The surface that this binder covers runs across exposed strands, neighboring loops and one helix of ribosome-associated translation inhibitor RaiA from Flavobacteriaceae. The strands and loops offer mostly polar side chains with one exposed phenylalanine among them, and the helix is rich in arginine and lysine. The binder is a small helical protein of 94 residues. All structures here are computed models, and every effect on binding is an estimate from them that no experiment has tested.

Target sequence: MEAIFEFVQLDKSENLESFTQKKLNKLENKYNWIVRANVFFKRDENQKPDGYICEIKLSVPGPEIFAQSNENSFEAAIAQTVSDLERQCSKRKAKMTSH

Starting design: NEYDEELLKVGMEAQAKVFKARKEFHKWLAKNGLATEEGVGLVHSAVHEYKNFVIDAVLDAGDEGMDPKDLKKKLEKKLEKILKKLQKKLEKLL

The predicted pose of the binder on its target:
Amino acid sequence: MEAIFEFVQLDKSENLESFTQKKLNKLENKYNWIVRANVFFKRDENQKPDGYICEIKLSVPGPEIFAQSNENSFEAAIAQTVSDLERQCSKRKAKMTSH
Amino acid sequence: NEYDEELLKVGMEAQAKVFKARKEFHKWLAKNGLATEEGVGLVHSAVHEYKNFVIDAVLDAGDEGMDPKDLKKKLEKKLEKILKKLQKKLEKLL
């Protein structure tokens, strides 16, 4: 699936993009109606050892799906955010099939 | 569209507040010698309970056509409830 990455005042990381892309592709395999993901990475130094922030907005049929996490590493924030997105996708799929 | 963007903004701001509260609770845990698996776990659980509430509330608000100001009030009330419950649980560890 198409994923657009933004590193907010951070150096770009191909490793984080690849890690995230792999998880998003797995999510799309389950929910093939996902159109696009917009992925944002932010760092809040005031929240050490936390403050590694991942935000993801999914373009889907109907209202946009959103999740955000703030953890002690970007990898943890990505994993939690994708987990939250999957929960929302499951609810959206149930609405689509209830008719 | 502008309405959906405002709902998301309200949700993102609400989640940011619980992350700030987490920082204060971690400071409190360290100060009281409670930066343990149990103390940190209670804070983690409260934060994730609120995150899940915010996600569901934003989605429901969009489905219902809720005024973003009403969504904000709903999220603030729930945050207060969750933080009070967390504080009581942490005080039992002292």

The starting design has no confidently predicted placement on the target, so its own contacts cannot be described. It serves as the working design until a candidate is predicted to do better.

Taken alone, the Gln15 to Tyr variant may well bind the target about as tightly as the working design, according to the models. Position 15 is on the binder's first helix. The old glutamine has no reliable placement, while the new tyrosine lies against the target's Gln68. The larger aromatic ring finds a neighbor, but that contact brings no clear predicted gain. The working design keeps Gln15.

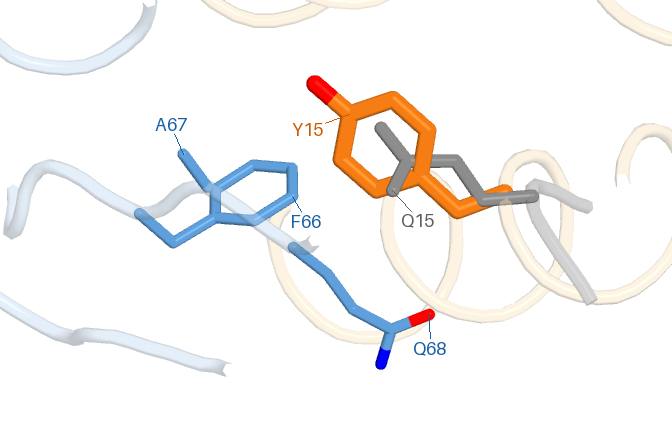
Gln15 to Tyr on the binder, with the old side chain in gray, the new one in orange, and target residues Phe66, Ala67 and Gln68 in blue. Only one of the repeated predictions is pictured each time, with dashes for its possible hydrogen bonds; the text goes by what most predictions agree on, which may be fewer bonds.

Met12 to Arg, applied to this binder, is predicted to yield a binder roughly equivalent to the working design. Residue 12 is also on the first helix. Methionine has no confident placement here, and arginine makes only slight contact with the target's Phe66 and Gln68. So weak a contact is consistent with the flat result, and Met12 stays.

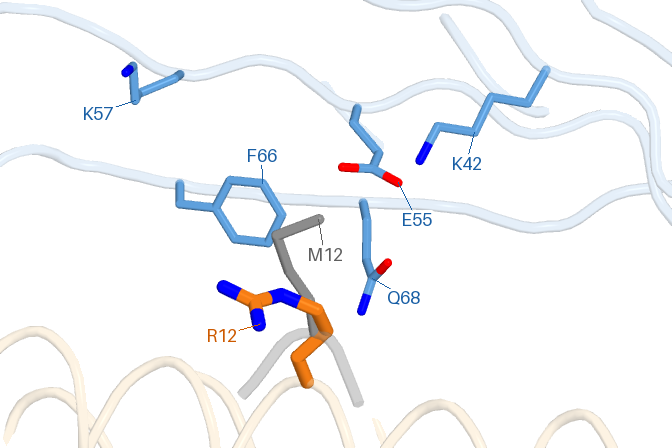
Met12 to Arg on the binder, near target residues Lys42, Glu55, Lys57, Phe66 and Gln68.

Against the working design, Phe19 to Leu is predicted to leave a poorer binder. This first-helix change swaps an aromatic ring for a smaller, branched aliphatic side chain. Neither residue is confidently placed against the target, so the contacts do not explain the loss. Phe19 is retained.

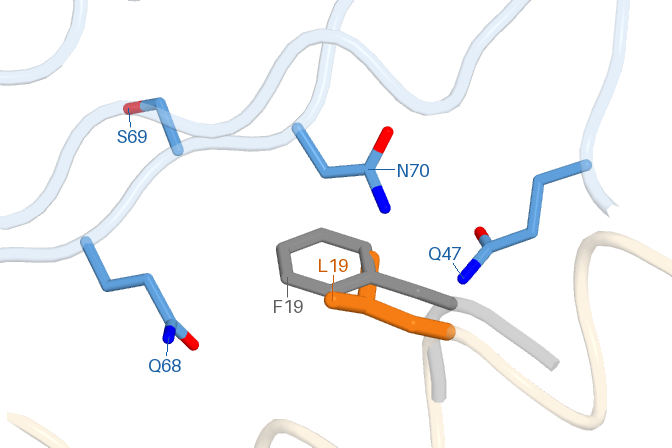
Phe19 to Leu on the binder, near target residues Gln47, Gln68, Ser69 and Asn70.

With Arg22 to Gln, the binder appears in the models to bind the target far more tightly. The change is on the first helix. The arginine had no confident placement, whereas the glutamine hydrogen-bonds to the target's Asp50 and to the backbone of Asn70, and also rests against Asn70. A likely reason is that glutamine, neutral and polar, suits this polar patch, although the old contacts are unknown and cannot be compared. Gln22 is carried forward into the working design.

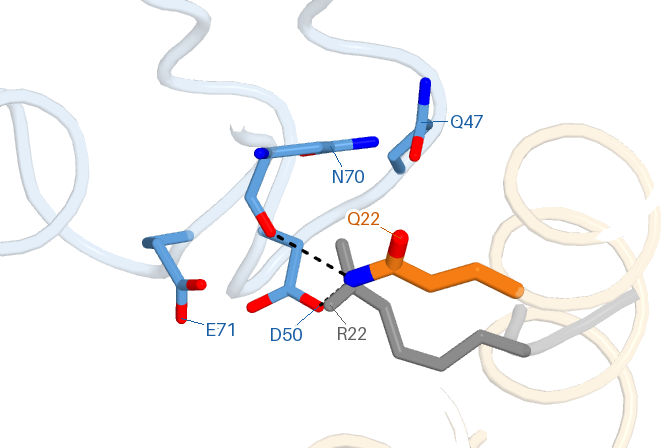
Arg22 to Gln on the binder, near target residues Gln47, Asp50, Asn70 and Glu71.

Let's talk about Asn52 to Gln. It makes little difference to predicted binding. Residue 52 is on the binder's second helix, where both the asparagine and the slightly longer glutamine lie against the target's Arg87. Elsewhere, the binder's Leu59 comes to rest on Gln88 and its Asp60 forms a salt bridge with Lys91, yet these additions bring no clear predicted benefit. The similar size and polarity of the two side chains probably account for the unchanged local contact. Asn52 stays.

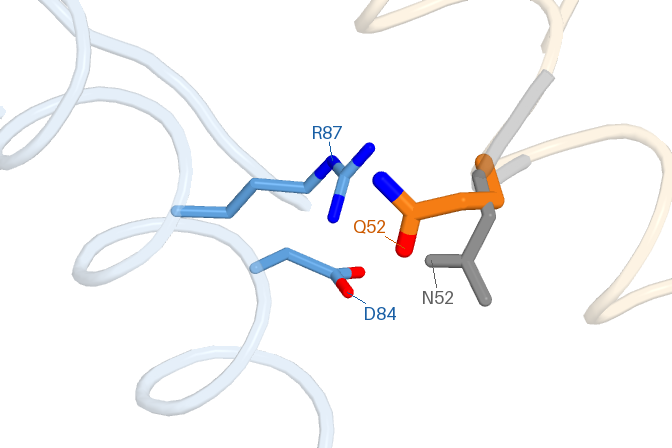
Asn52 to Gln on the binder, near target residues Asp84 and Arg87.

Predicted affinity for the Ile55 to Met variant goes up by a large margin. On the second helix, isoleucine touches the target's Asp84 and Arg87; methionine keeps Asp84 and trades Arg87 for Gln88. Elsewhere, the binder's Gln15 now meets Gln68, Asp56 hydrogen-bonds to Gln88 and Leu59 reaches Lys95, while His44 loses Asn72. The local exchange is too small to explain so large a gain; the new contacts elsewhere may contribute. Met55 joins Gln22 in the working design.

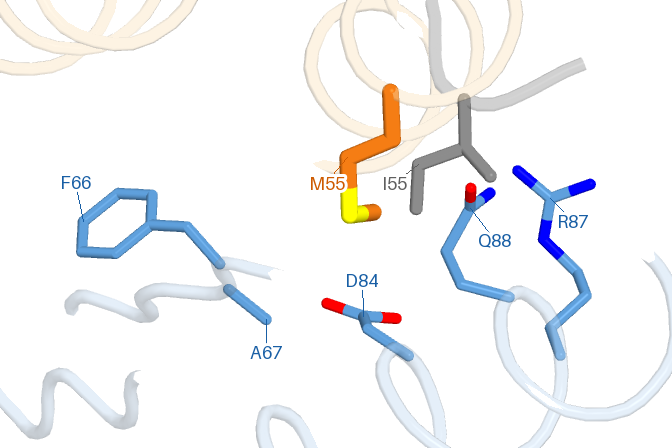
Ile55 to Met on the binder, near target residues Phe66, Ala67, Asp84, Arg87 and Gln88.

Taken alone, the Gln22 to Leu variant may well bind the target far less tightly than the working design, by the models' estimate. Gln22 hydrogen-bonds to the target's Asp50 and Asn70, including the backbone of Asn70, and rests against Asn70. Leucine keeps only that last contact. The binder's Asp56 also loses its hydrogen bond to Gln88. The probable cause is that a nonpolar side chain cannot replace the hydrogen bonds at this polar site. Gln22 remains.

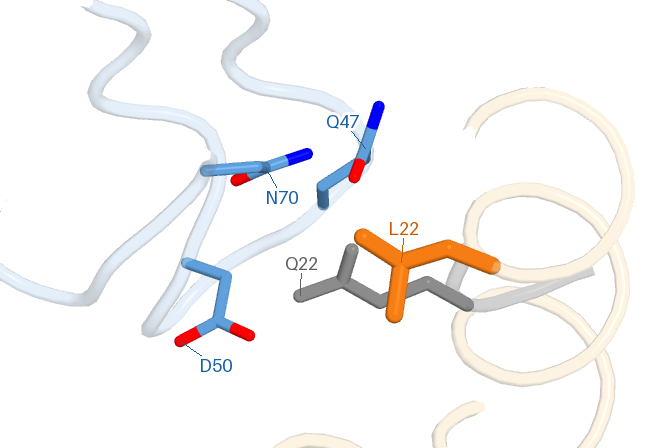
Gln22 to Leu on the binder, near target residues Gln47, Asp50 and Asn70.

Gly11 to Gln, applied to this binder, is predicted to yield a tighter binder of the target. Glycine, on the first helix, has no steady contact with the target. Glutamine lies against Phe66 and hydrogen-bonds to its backbone. The binder's Gln15 also gains contact with Phe66 and a hydrogen bond to the backbone of Gln68, and Met55 gains Arg87, while Asp56 loses its hydrogen bond to Gln88. Plausibly, the benefit comes from placing a polar side chain where glycine has none. Gln11 is carried forward.

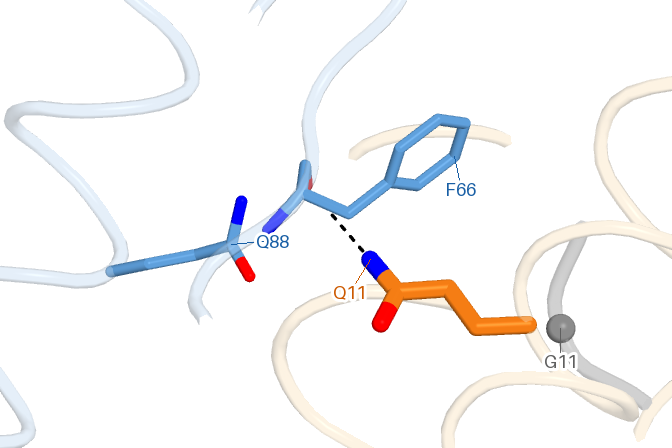
Gly11 to Gln on the binder, near target residues Phe66 and Gln88.

Against the working design, Val40 to Ile is predicted to leave the binder essentially unchanged. Valine, on the second helix, sits against the target's Pro49, and isoleucine does the same. Both are branched and nonpolar, which probably explains why the small increase in size matters so little. Val40 stays.

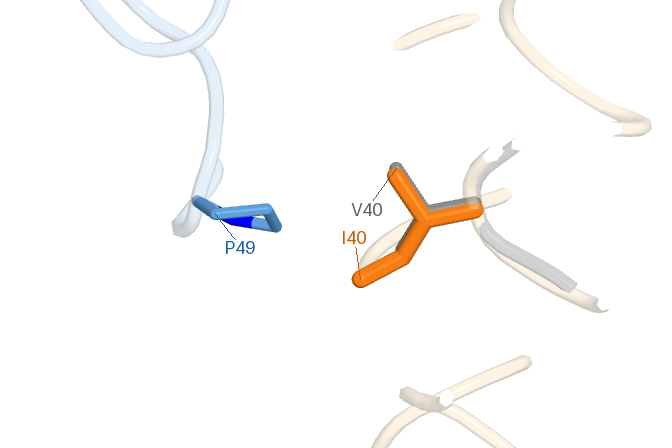
Val40 to Ile on the binder, near target residue Pro49.

With Asp4 to Ser, the binder appears in the models to bind the target about as tightly. Near the start of the first helix, aspartate rests against the target's Pro63, and serine keeps that contact. Proline carries no charge for aspartate to pair with, so losing the negative charge presumably costs little here. Asp4 is kept.

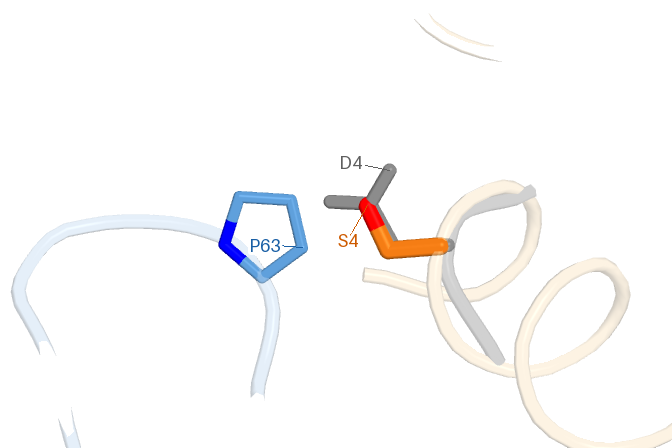
Asp4 to Ser on the binder, near target residue Pro63.

Let's talk about Leu59 to Gln. It leaves predicted binding about where it was. Leucine, on the second helix, lies along the target's Lys91 and Lys95. Glutamine holds on to Lys91, gives up Lys95 and adds a hydrogen bond to the backbone of Gln88. Nearby, the salt bridge to Lys91 passes from the binder's Asp56 to its Asp60. The gains and losses may simply offset each other. Leu59 stays.

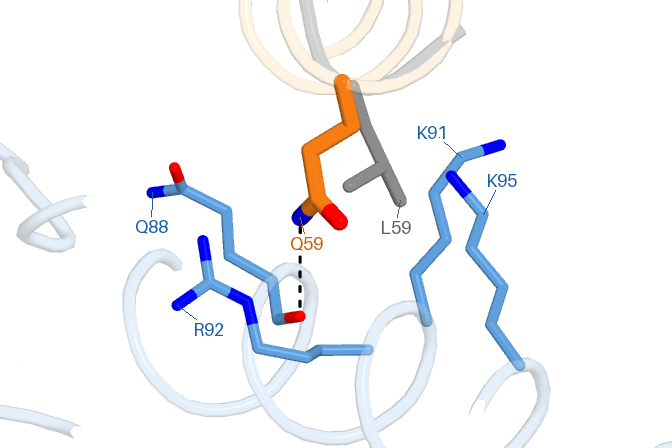
Leu59 to Gln on the binder, near target residues Gln88, Lys91, Arg92 and Lys95.

Predicted affinity for the Met55 to Asn variant stays about the same. Methionine touches the target's Asp84, Arg87 and Gln88, and the shorter, polar asparagine keeps only Gln88. The binder's Gln15 also loses both its contact with Gln68 and its hydrogen bond to that residue's backbone. These losses would suggest a weaker binder, so the contacts do not explain the flat prediction. Met55 remains.

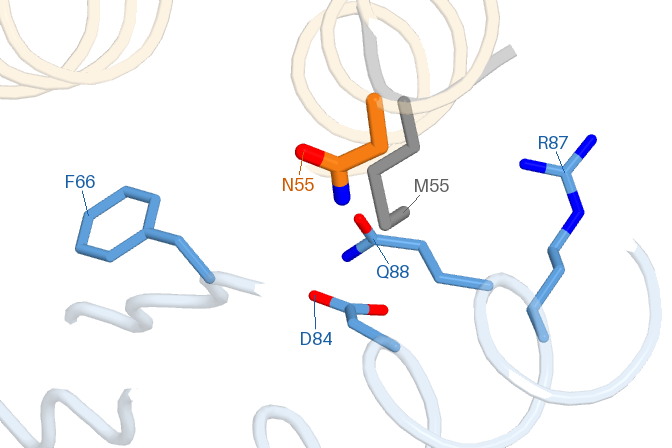
Met55 to Asn on the binder, near target residues Phe66, Asp84, Arg87 and Gln88.

Taken alone, the Met12 to Lys variant may well bind the target about as tightly as the working design, again by prediction. Met12 now has a confident placement against the target's Lys57 and Phe66. Lysine keeps Phe66 and forms a salt bridge with Glu64, but brings its positive charge close to that of Lys57. The binder's Leu8 shifts from Phe66 to Glu64. Attraction to one charge and repulsion from the other may roughly cancel. Met12 is kept.

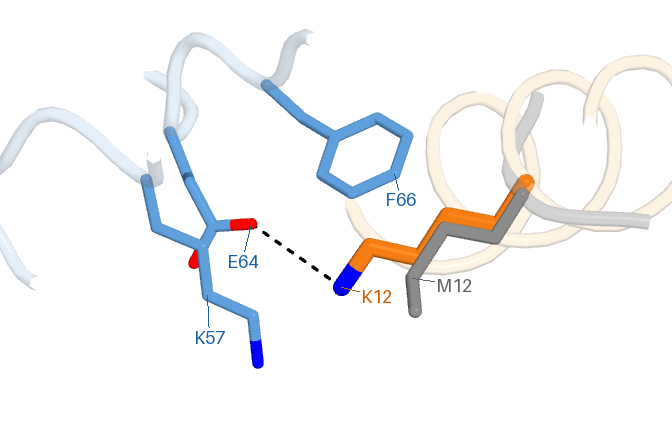
Met12 to Lys on the binder, near target residues Lys57, Glu64 and Phe66.

Asp63 to Val, applied to this binder, is predicted to yield a binder about equivalent to the working design. On the second helix, aspartate both touches the target's Lys95 and forms a salt bridge with it. Valine, uncharged, keeps the touch and loses the salt bridge. The inference is that this one charge pair adds little to predicted binding. Asp63 stays.

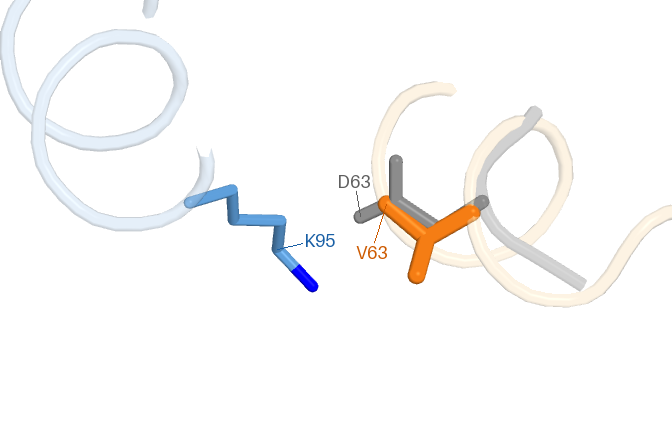
Asp63 to Val on the binder, near target residue Lys95.

Against the working design, Met12 to Leu is predicted to leave a poorer binder. Methionine lies against the target's Lys57 and Phe66, and leucine retains only Phe66. The binder's Leu8 and Gln11 also lose Phe66, and with it goes Gln11's hydrogen bond to the Phe66 backbone. Leucine's shorter side chain may be why Lys57 is lost, and the disturbance around Phe66 fits the weaker prediction. Met12 remains.

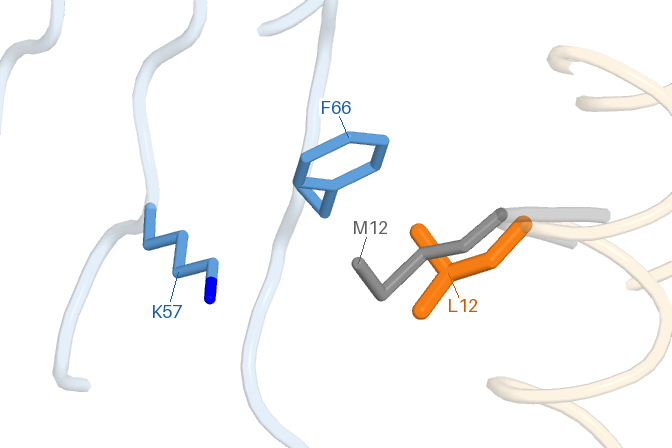
Met12 to Leu on the binder, near target residues Lys57 and Phe66.

With His26 to Asn, the binder appears in the models to bind the target about as tightly. Histidine, on the first helix, touches the target's Pro49 and Asp50 and hydrogen-bonds to Asp50. Asparagine, smaller but still polar, keeps the hydrogen bond alone. Met12 also loses Lys57, and Gln15 its hydrogen bond to the Gln68 backbone. The preserved hydrogen bond may be what matters most at this position. His26 stays.

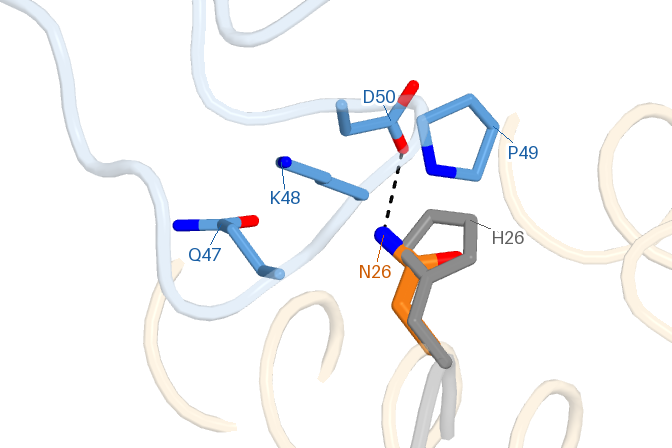
His26 to Asn on the binder, near target residues Gln47, Lys48, Pro49 and Asp50.

Let's talk about Lys51 to Arg. It hurts predicted binding. Lysine, on the second helix, hydrogen-bonds to the target's Ser69 and to the backbone of Gln68, and forms a salt bridge with Asp84. Arginine keeps Asp84, adds a salt bridge with Glu71 and touches Gln80, but loses both hydrogen bonds. Contacts from the binder's Gln15 to Gln68, Lys23 to Asn46 and His48 to Gln80 also disappear. Since the positive charge is preserved, the bulkier arginine probably fits less well. Lys51 is retained.

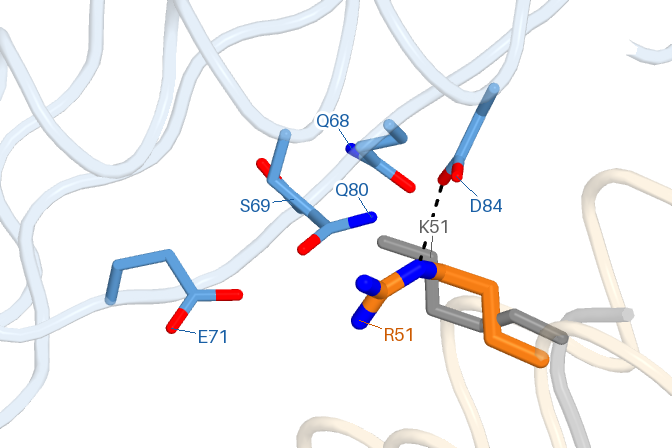
Lys51 to Arg on the binder, near target residues Gln68, Ser69, Glu71, Gln80 and Asp84.

Predicted affinity for the His48 to Ala variant stays about the same. Histidine, on the second helix, hydrogen-bonds to the target's Glu71 and lies against Gln80. Alanine, with its very small side chain, makes no steady contact. The histidine's contacts therefore seem to contribute little to predicted binding. His48 stays.

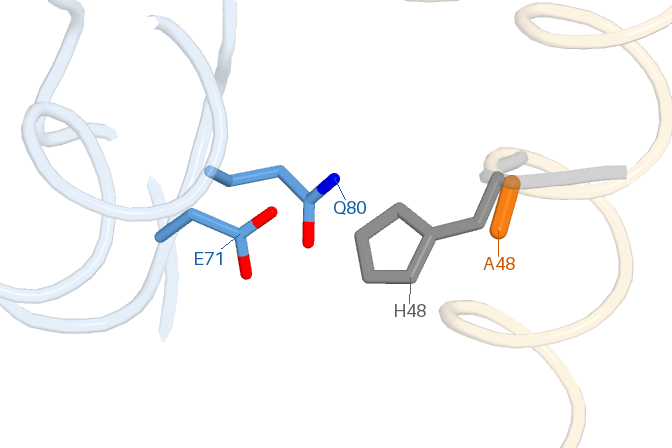
His48 to Ala on the binder, near target residues Glu71 and Gln80.

Taken alone, the Gln22 to Ser variant may well bind the target far less tightly than the working design, as modeled. Serine is polar, like glutamine, yet it loses every steady contact with the target's Asp50 and Asn70. The binder's Gln15 also loses its contacts with Gln68, and His48 loses Gln80. Serine is probably too short to reach what glutamine reaches. Gln22 remains.

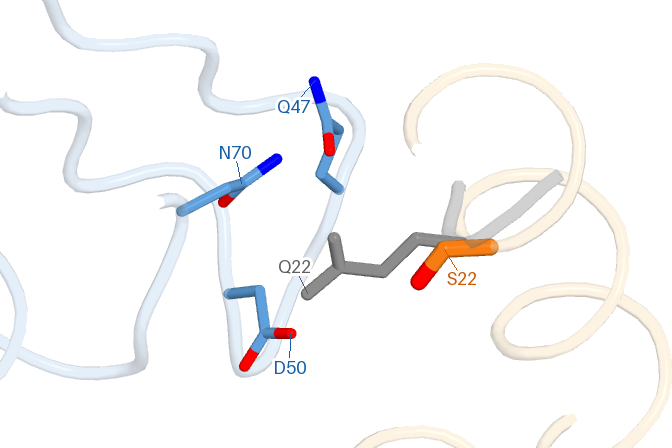
Gln22 to Ser on the binder, near target residues Gln47, Asp50 and Asn70.

The best design overall is thus the starting sequence with Arg22 to Gln, Ile55 to Met and Gly11 to Gln. It is predicted to bind far more tightly than the starting design, and its placement on the target is now confident.

Final design: NEYDEELLKVQMEAQAKVFKAQKEFHKWLAKNGLATEEGVGLVHSAVHEYKNFVMDAVLDAGDEGMDPKDLKKKLEKKLEKILKKLQKKLEKLL

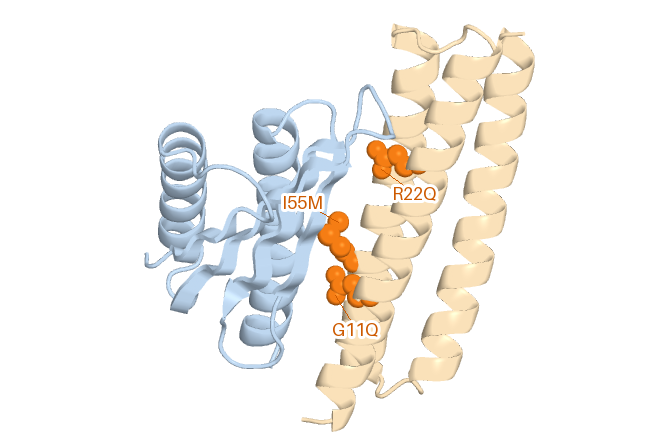
The whole final complex, with the target in pale blue, the binder in pale orange, and the side chains that differ from the starting design as orange spheres.

What the predictions favor for this target is a two-helix face that matches its polar and charged surface. The clearest requirement is at position 22, where glutamine meets Asp50 and Asn70: a side chain there should be polar and long enough to reach, since both leucine and serine are predicted to be far worse. Around Phe66, glutamine is favored over glycine at position 11. At position 12, methionine is favored over leucine, while lysine appears equally acceptable; arginine also made no difference, though it was tried before the binder had a confident placement.

Position 51 favors lysine, which serves Gln68, Ser69 and Asp84 together; arginine is best avoided despite its equal charge. Position 19 favors phenylalanine over leucine. In the final model its ring lies against Gln68, Ser69 and Asn70, though the comparison itself came without confident contacts. At position 55, methionine is favored over isoleucine, but asparagine matches it, so the rule there remains unclear.

Along the target's basic helix, the binder's Asp56 pairs with Arg87 and Lys91, and Asp60 with Lys95. These acidic residues suit the surface's charge, but neither was varied. Asp63 also pairs with Lys95, yet valine does as well there, so not every salt bridge is needed. Positions 4, 26, 40, 48, 52 and 59 tolerate the single changes tried, which makes them reasonable places to adjust other properties. The main things to avoid are giving up hydrogen bonds at Asp50 and Asn70, and assuming that a similar side chain, or one more contact, will improve predicted binding.